Side-chain changes in a minibinder for a YbaB/EbfC family protein

A helical phenylalanine, with methionines and leucines for neighbours, is the most distinctive residue at this site on the target, a YbaB/EbfC family nucleoid-associated protein from the Patescibacteria group. The binder has 89 residues and meets it with helices 1 and 3. All structures and effects here come from comparing computed models, and none is measured.

Target sequence: MFDKLKQLNELRKMKKAIEAETITGESGDVKITISGDFKVQNVVIESEILEKSKLQREIEYAFNDAVKKVQMVLASKFQGMM

Starting binder: SLTEEERRISRRLGDQIHALMGVVVAFVLKAADTPLTKKEKKEFRKTLRKLKKKVKQLWAVDDTDHAVQLAKVARVHINLGRFVLREIS

Predicted structure:
């Protein structure tokens, strides 16, 4: 029982660390910042890109880039706790 | 160096691996708040099996440093998922 309480407490610490992590993904003139639980925190479009389909593609790529970066950072945190 | 077909397959597997790792994190976050149901545990185990399978498929077609790093990252997610299922369930 004591070991289970310790493990649950470690998991809750990990959850807080995940939620506190922020990473920015980029594609062209689009930057998207997400938290470690994949919630979008901020979107920046740095240019006057007016072509709709190109902007849509850059948004998709920027978000996917952010997700990939977050997952690498989370893996490092997971190894540190295990 | 990879052929174009191998690069295409590797990109597709990589996308699938990233998606599955996202699902693992979602289960981990839920388990921290609330005990997983029997159905959720079953789906979590299924997710881990799929992730392991995709990593094996990636190694079959792509031995670049990028693919090796992705496989290591995915392995850590698998180990975390197994830890949560073992210790919290």
């Amino acid at each position: 029982m004591f070991d289970k309480l310790k493990q649950l407490n470690e998991l809750r610490k990990m959850k807080k660390a995940i939620e506190a992590e922020t990473i920015t993904g980029e594609s062209g003139d689009v930057k998207i910042t997400i938290s470690g639980d994949f919630k979008v925190q901020n979107v920046v479009i740095e240019s006057e890109i007016l072509e709709k389909s190109k902007l849509q593609r850059e948004i998709e790529y920027a978000f996917n880039d952010a997700v990939k970066k977050v997952q690498m950072v989370l893996a490092s945190k997971f190894q540190g706790m295990m | 160096s990879l052929t174009e077909e191998e690069r295409r397959i590797s990109r597709r597997l990589g996308d699938q691996i990233h998606a599955l790792m996202g699902v693992v994190v979602a289960f981990v976050l839920k388990a921290a708040d609330t005990p997983l149901t029997k159905k959720e545990k079953k789906e979590f185990r299924k997710t881990l099996r799929k992730l392991k399978k995709k990593v094996k498929q990636l190694w079959a077609v792509d031995d670049t440093d990028h693919a090796v790093q992705l496989a290591k990252v995915a392995r850590v997610h698998i180990n975390l998922g197994r830890f949560v299922l073992r210790e919290i369930s």

Variant H77F has higher predicted affinity for the target than the starting design. On binder helix 3, histidine and phenylalanine both lie against target Gln71, Ala75 and Phe78, so the gain plausibly comes from a less polar ring suiting a largely nonpolar patch. Contacts also shift elsewhere, with binder Phe83 gaining a backbone hydrogen bond to target Gln7. This variant becomes the running best.

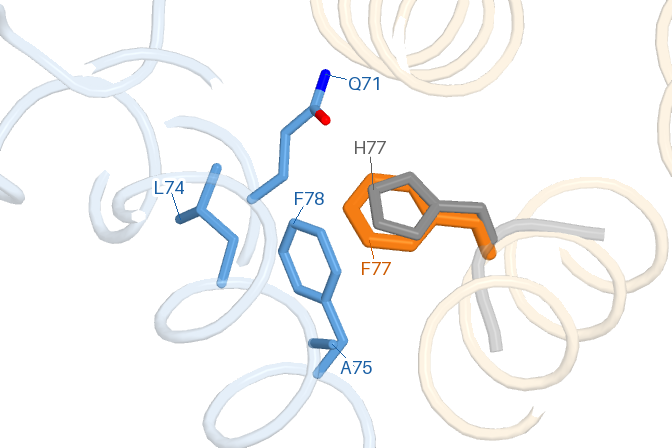
H77F with target Gln71, Leu74, Ala75 and Phe78, showing the old side chain in gray, the new one in orange and target residues in blue. Here and below, any dashes link polar atoms that lie close in one sampled model; only those that persist from model to model count as bonds in the text.

After V73W, the binder is predicted to bind as before. Tryptophan on helix 3 touches target Met72 and Ala75 just as valine does, so the extra bulk finds no new partner. Val73 stays.

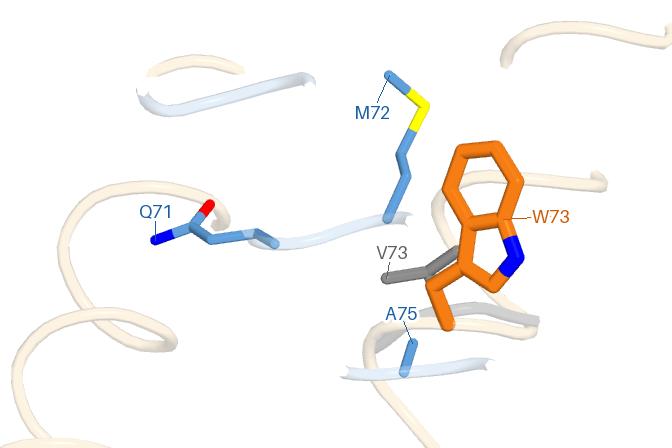
V73W with target Gln71, Met72 and Ala75.

The I88P variant, built from the running best, is modelled as neither stronger nor weaker. Ile88, at the end of binder helix 3, touches target Asp3 and Gln7, while proline makes no lasting contact. Those contacts seem dispensable, but the change is not kept.

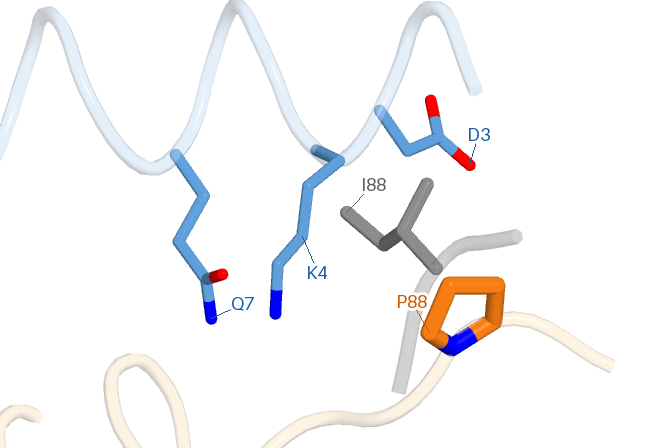
I88P with target Asp3, Lys4 and Gln7.

The predicted affinity of I88V, set against the running best, comes out even. The shorter valine also lets go of target Asp3 and Gln7, again suggesting that this end of the binder contributes little. Ile88 remains.

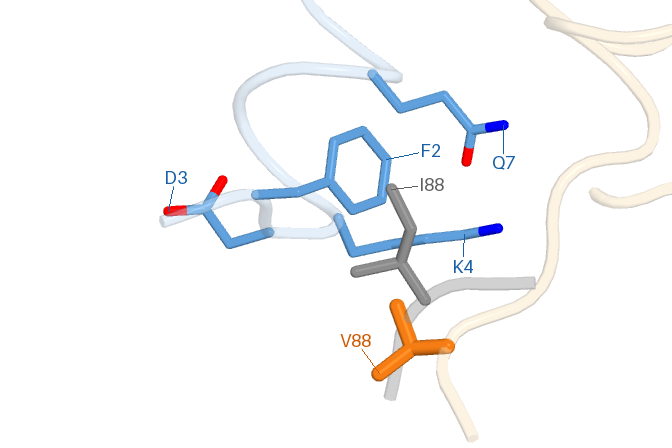
I88V with target Phe2, Asp3, Lys4 and Gln7.

Variant V76Y has far lower computed affinity than the running best and is dropped. On helix 3, tyrosine keeps valine's contacts with target Ala75 and Gln79 and adds a hydrogen bond to Gln79. However, binder Phe83 loses its backbone hydrogen bond to target Gln7 and its contact with Leu11, and binder Val25 leaves target Ile18. The large ring may lever the surfaces out of register, costing more than a hydrogen bond repays.

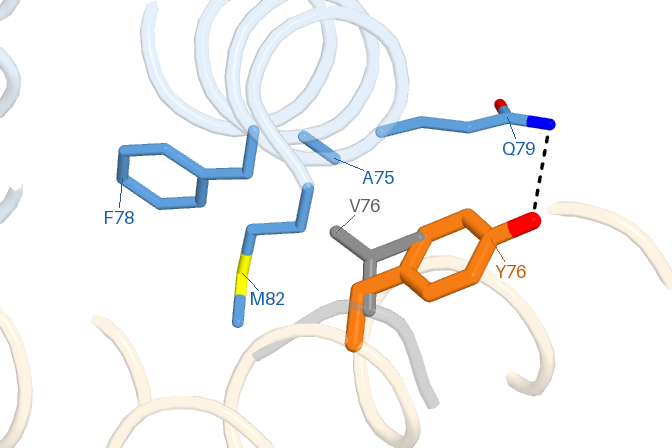
V76Y with target Ala75, Phe78, Gln79 and Met82.

After R86S, binding is expected to stay about the same. Arginine and serine both only graze target Gln7 from helix 3, so the long, charged side chain appears to do little for the interface. The running best stands.

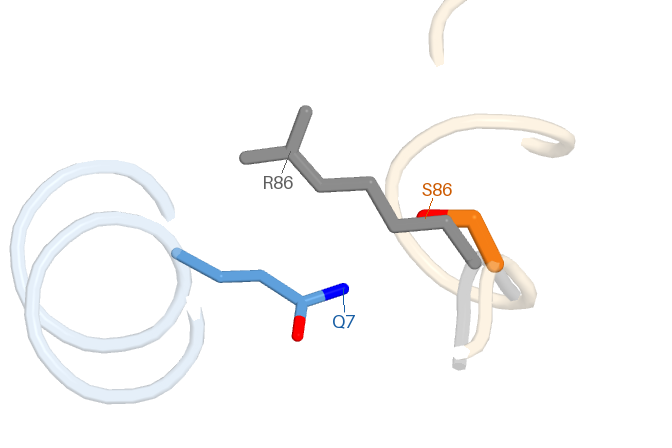
R86S with target Gln7.

Built from the same design, R86K is predicted to be neither a stronger nor a weaker binder. Lysine retains the charge and turns the glancing contact with target Gln7 into a backbone hydrogen bond, with no evident benefit. Arg86 stays.

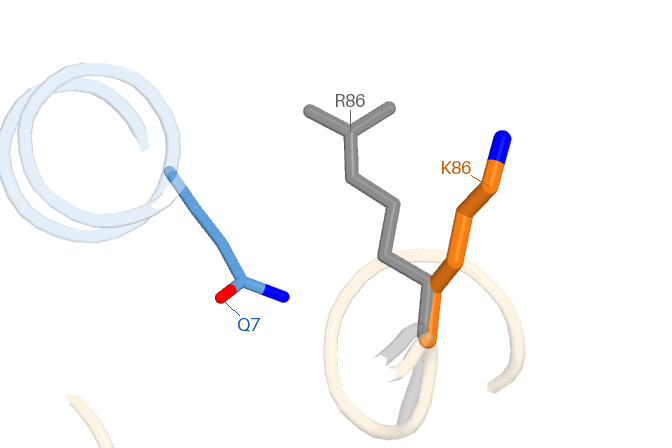
R86K with target Gln7.

In modelled affinity, V84Y comes out behind the running best. Both residues touch target Leu11 from helix 3, but valine's backbone hydrogen bond to target Gln7 disappears, and neighbouring binder Phe83 loses hold of target Gln7 and Glu10. Tyrosine is probably too bulky here, and it is discarded.

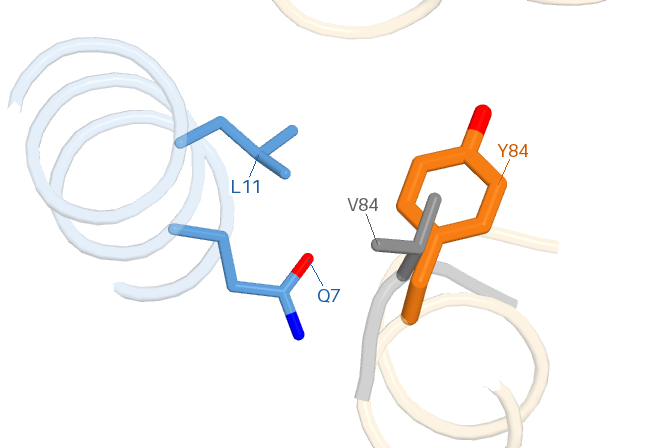
V84Y with target Gln7 and Leu11.

Variant L29P has a predicted affinity similar to that of the running best. Leu29, on binder helix 1, rests against target Lys15 and Ile18, whereas proline keeps only Lys15. Proline usually strains a helix, but new contacts from binder Val25, Val28 and Ala32 to target Leu74, Met14 and Arg12, respectively, may compensate. Leu29 is retained.

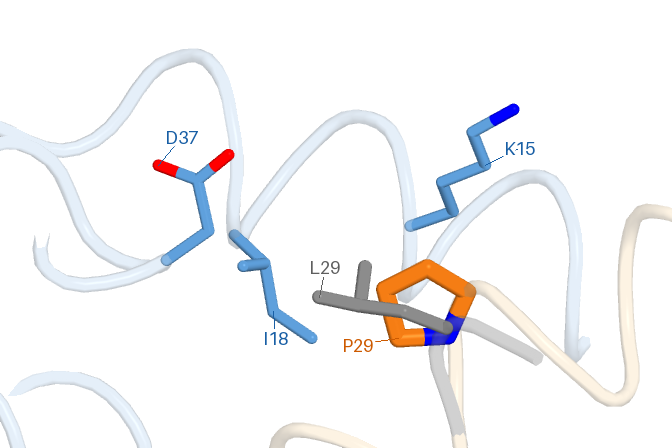
L29P with target Lys15, Ile18 and Asp37.

After L29E, the binder is predicted to bind far more loosely. It cannot be placed reliably on the target, so there are no new contacts to interpret. Since proline is tolerated, charge is a likelier cause than the loss of leucine: a carboxylate would sit near the target's nonpolar Ile18 and acidic Asp37. The change is dropped.

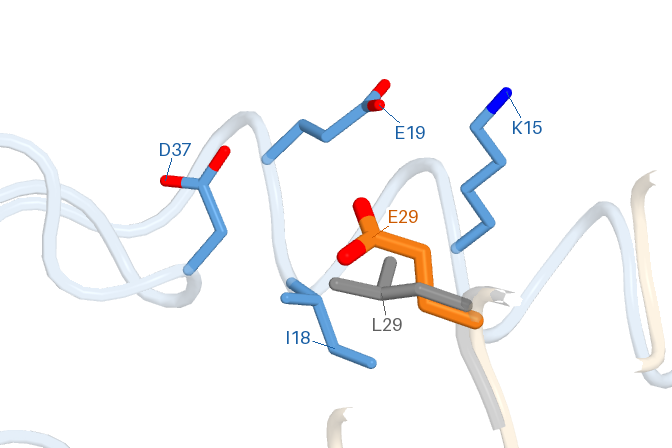
L29E laid onto the earlier design's pose, with target Lys15, Ile18, Glu19 and Asp37.

The V28L variant, made from the running best, is computed to be the weaker binder. Valine on helix 1 just brushes target Met14 and Ile18, and leucine is equally marginal against Leu11 and Met14, so local contacts explain little. The cost may be indirect, as binder Phe83 loses target Glu10, Leu11 and its backbone hydrogen bond to Gln7. Val28 stays.

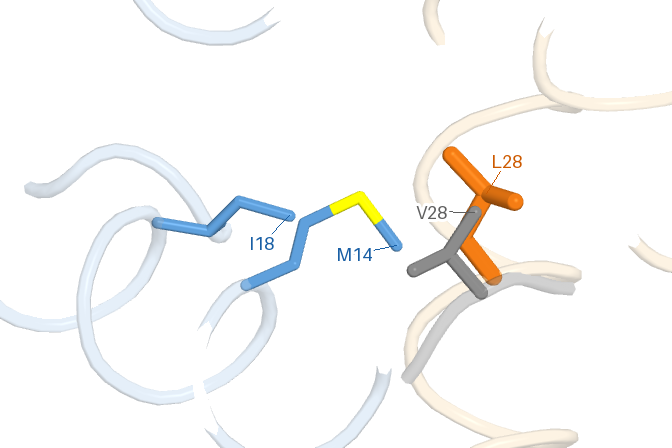
V28L with target Met14 and Ile18.

The predicted affinity of L80F comes out ahead of the running best. Leucine on helix 3 sits among target Met14, Phe78 and Met82, and phenylalanine keeps these while also reaching Leu11 and Met81. The ring probably fills this hydrophobic patch more completely, helped by flexible methionines that can mould around it. Elsewhere, binder Ala32 gains a backbone hydrogen bond to target Arg12, while binder Asp15 loses its salt bridge to target Lys68. H77F/L80F is now the running best.

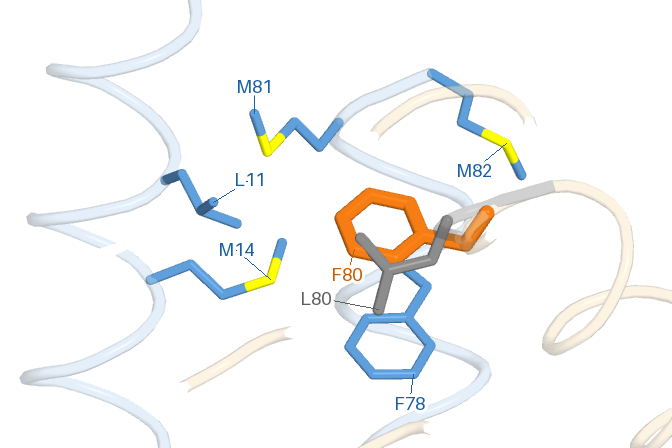
L80F with target Leu11, Met14, Phe78, Met81 and Met82.

Variant D33L is similar to this new running best in computed affinity. Aspartate on helix 1 forms a salt bridge with target Lys15, while leucine merely skims Arg12. The bridge seems to be worth little, as is common when water competes for the charges. The change is not carried forward.

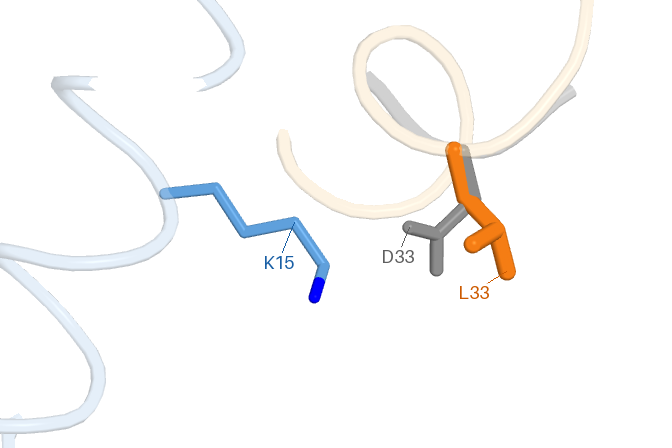
D33L with target Lys15.

After A32Y, the binder is expected to bind far more loosely. Ala32, on binder helix 1, nestles against target Leu11, Arg12 and Lys15. Tyrosine keeps those neighbours but loses the backbone hydrogen bond to Arg12, and binder Phe80 parts from target Leu11. A small side chain apparently allows a close approach that tyrosine blocks, and alanine stays.

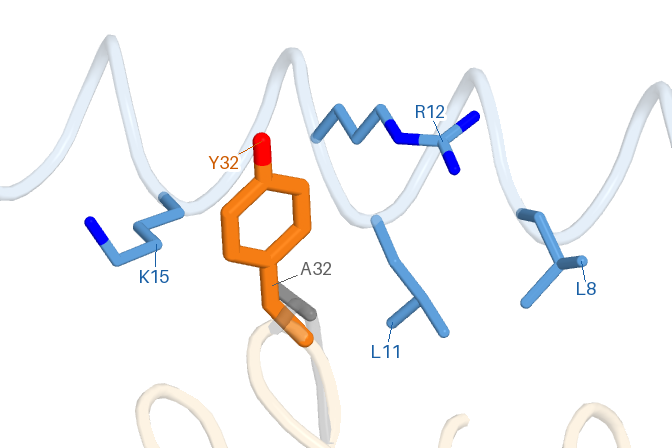
A32Y with target Leu8, Leu11, Arg12 and Lys15.

The H18R variant is modelled as neither stronger nor weaker than the running best. Arginine on helix 1 preserves histidine's hydrogen bonding to target Gln71 and adds packing there, but brings a positive charge close to target Lys68. These effects may cancel, and His18 remains.

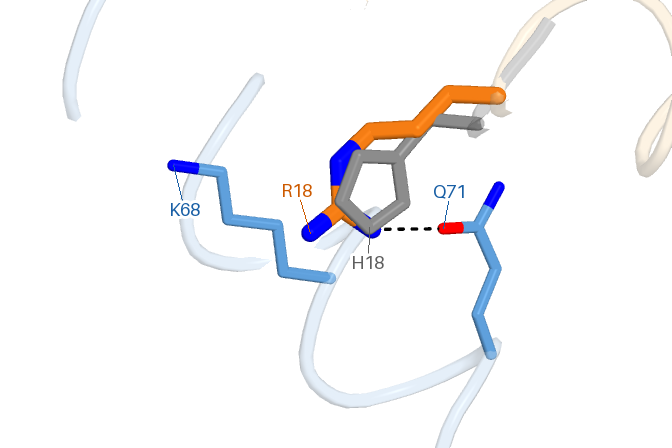
H18R with target Lys68 and Gln71.

Set against the running best, V25T comes out even in predicted affinity. Threonine has nearly valine's shape and meets the same target residues, Phe38 and Leu74, from helix 1. Its hydroxyl seems tolerated without helping, and the change is not kept.

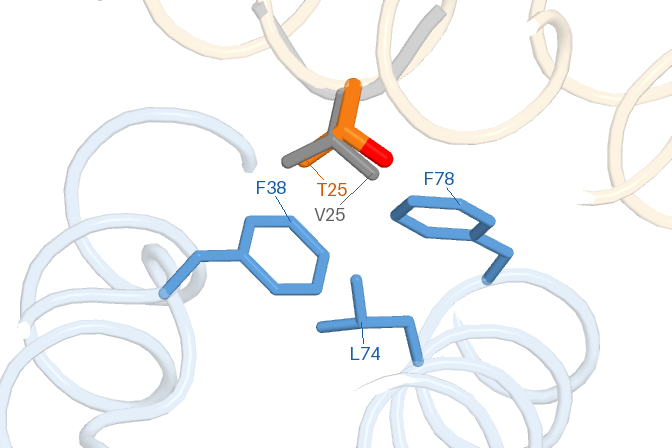
V25T with target Phe38, Leu74 and Phe78.

The best design overall is H77F/L80F, which is predicted to bind far better than the start and has a confidently modelled interface.

Final binder: SLTEEERRISRRLGDQIHALMGVVVAFVLKAADTPLTKKEKKEFRKTLRKLKKKVKQLWAVDDTDHAVQLAKVARVFINFGRFVLREIS

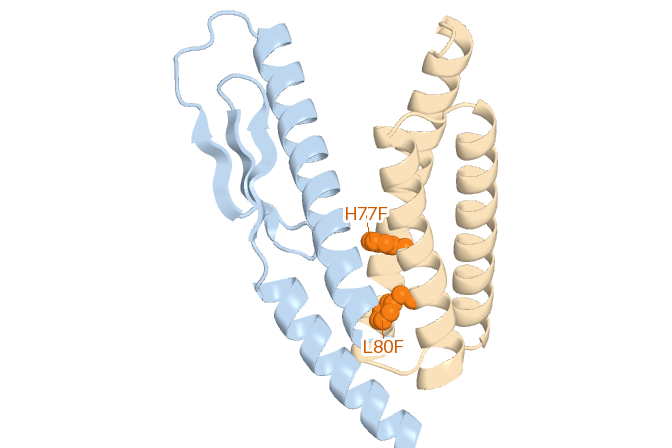
The final complex, with the target in pale blue, the binder in pale orange and the H77F/L80F side chains as orange spheres.

For this target, the predictions favor an aromatic core on binder helix 3, with Phe77 against target Ala75 and Phe78, and Phe80 among target Leu11, Phe78 and the methionines. Around that core they favor compact binder residues: alanine at 32 and valine at 28, 76 and 84. Helix 1 completes the interface with a hydrogen-bonding residue at 18 facing target Gln71, a valine-sized one at 25 and an uncharged one at 29. Binder positions 33, 73, 86 and 88 accept the changes tried without gain. The models argue most strongly against tyrosine at 32 or 76 and glutamate at 29, and also against tyrosine at 84 and leucine at 28. Added bulk is predicted to pay where it appears to fill out the hydrophobic patch around target Phe78.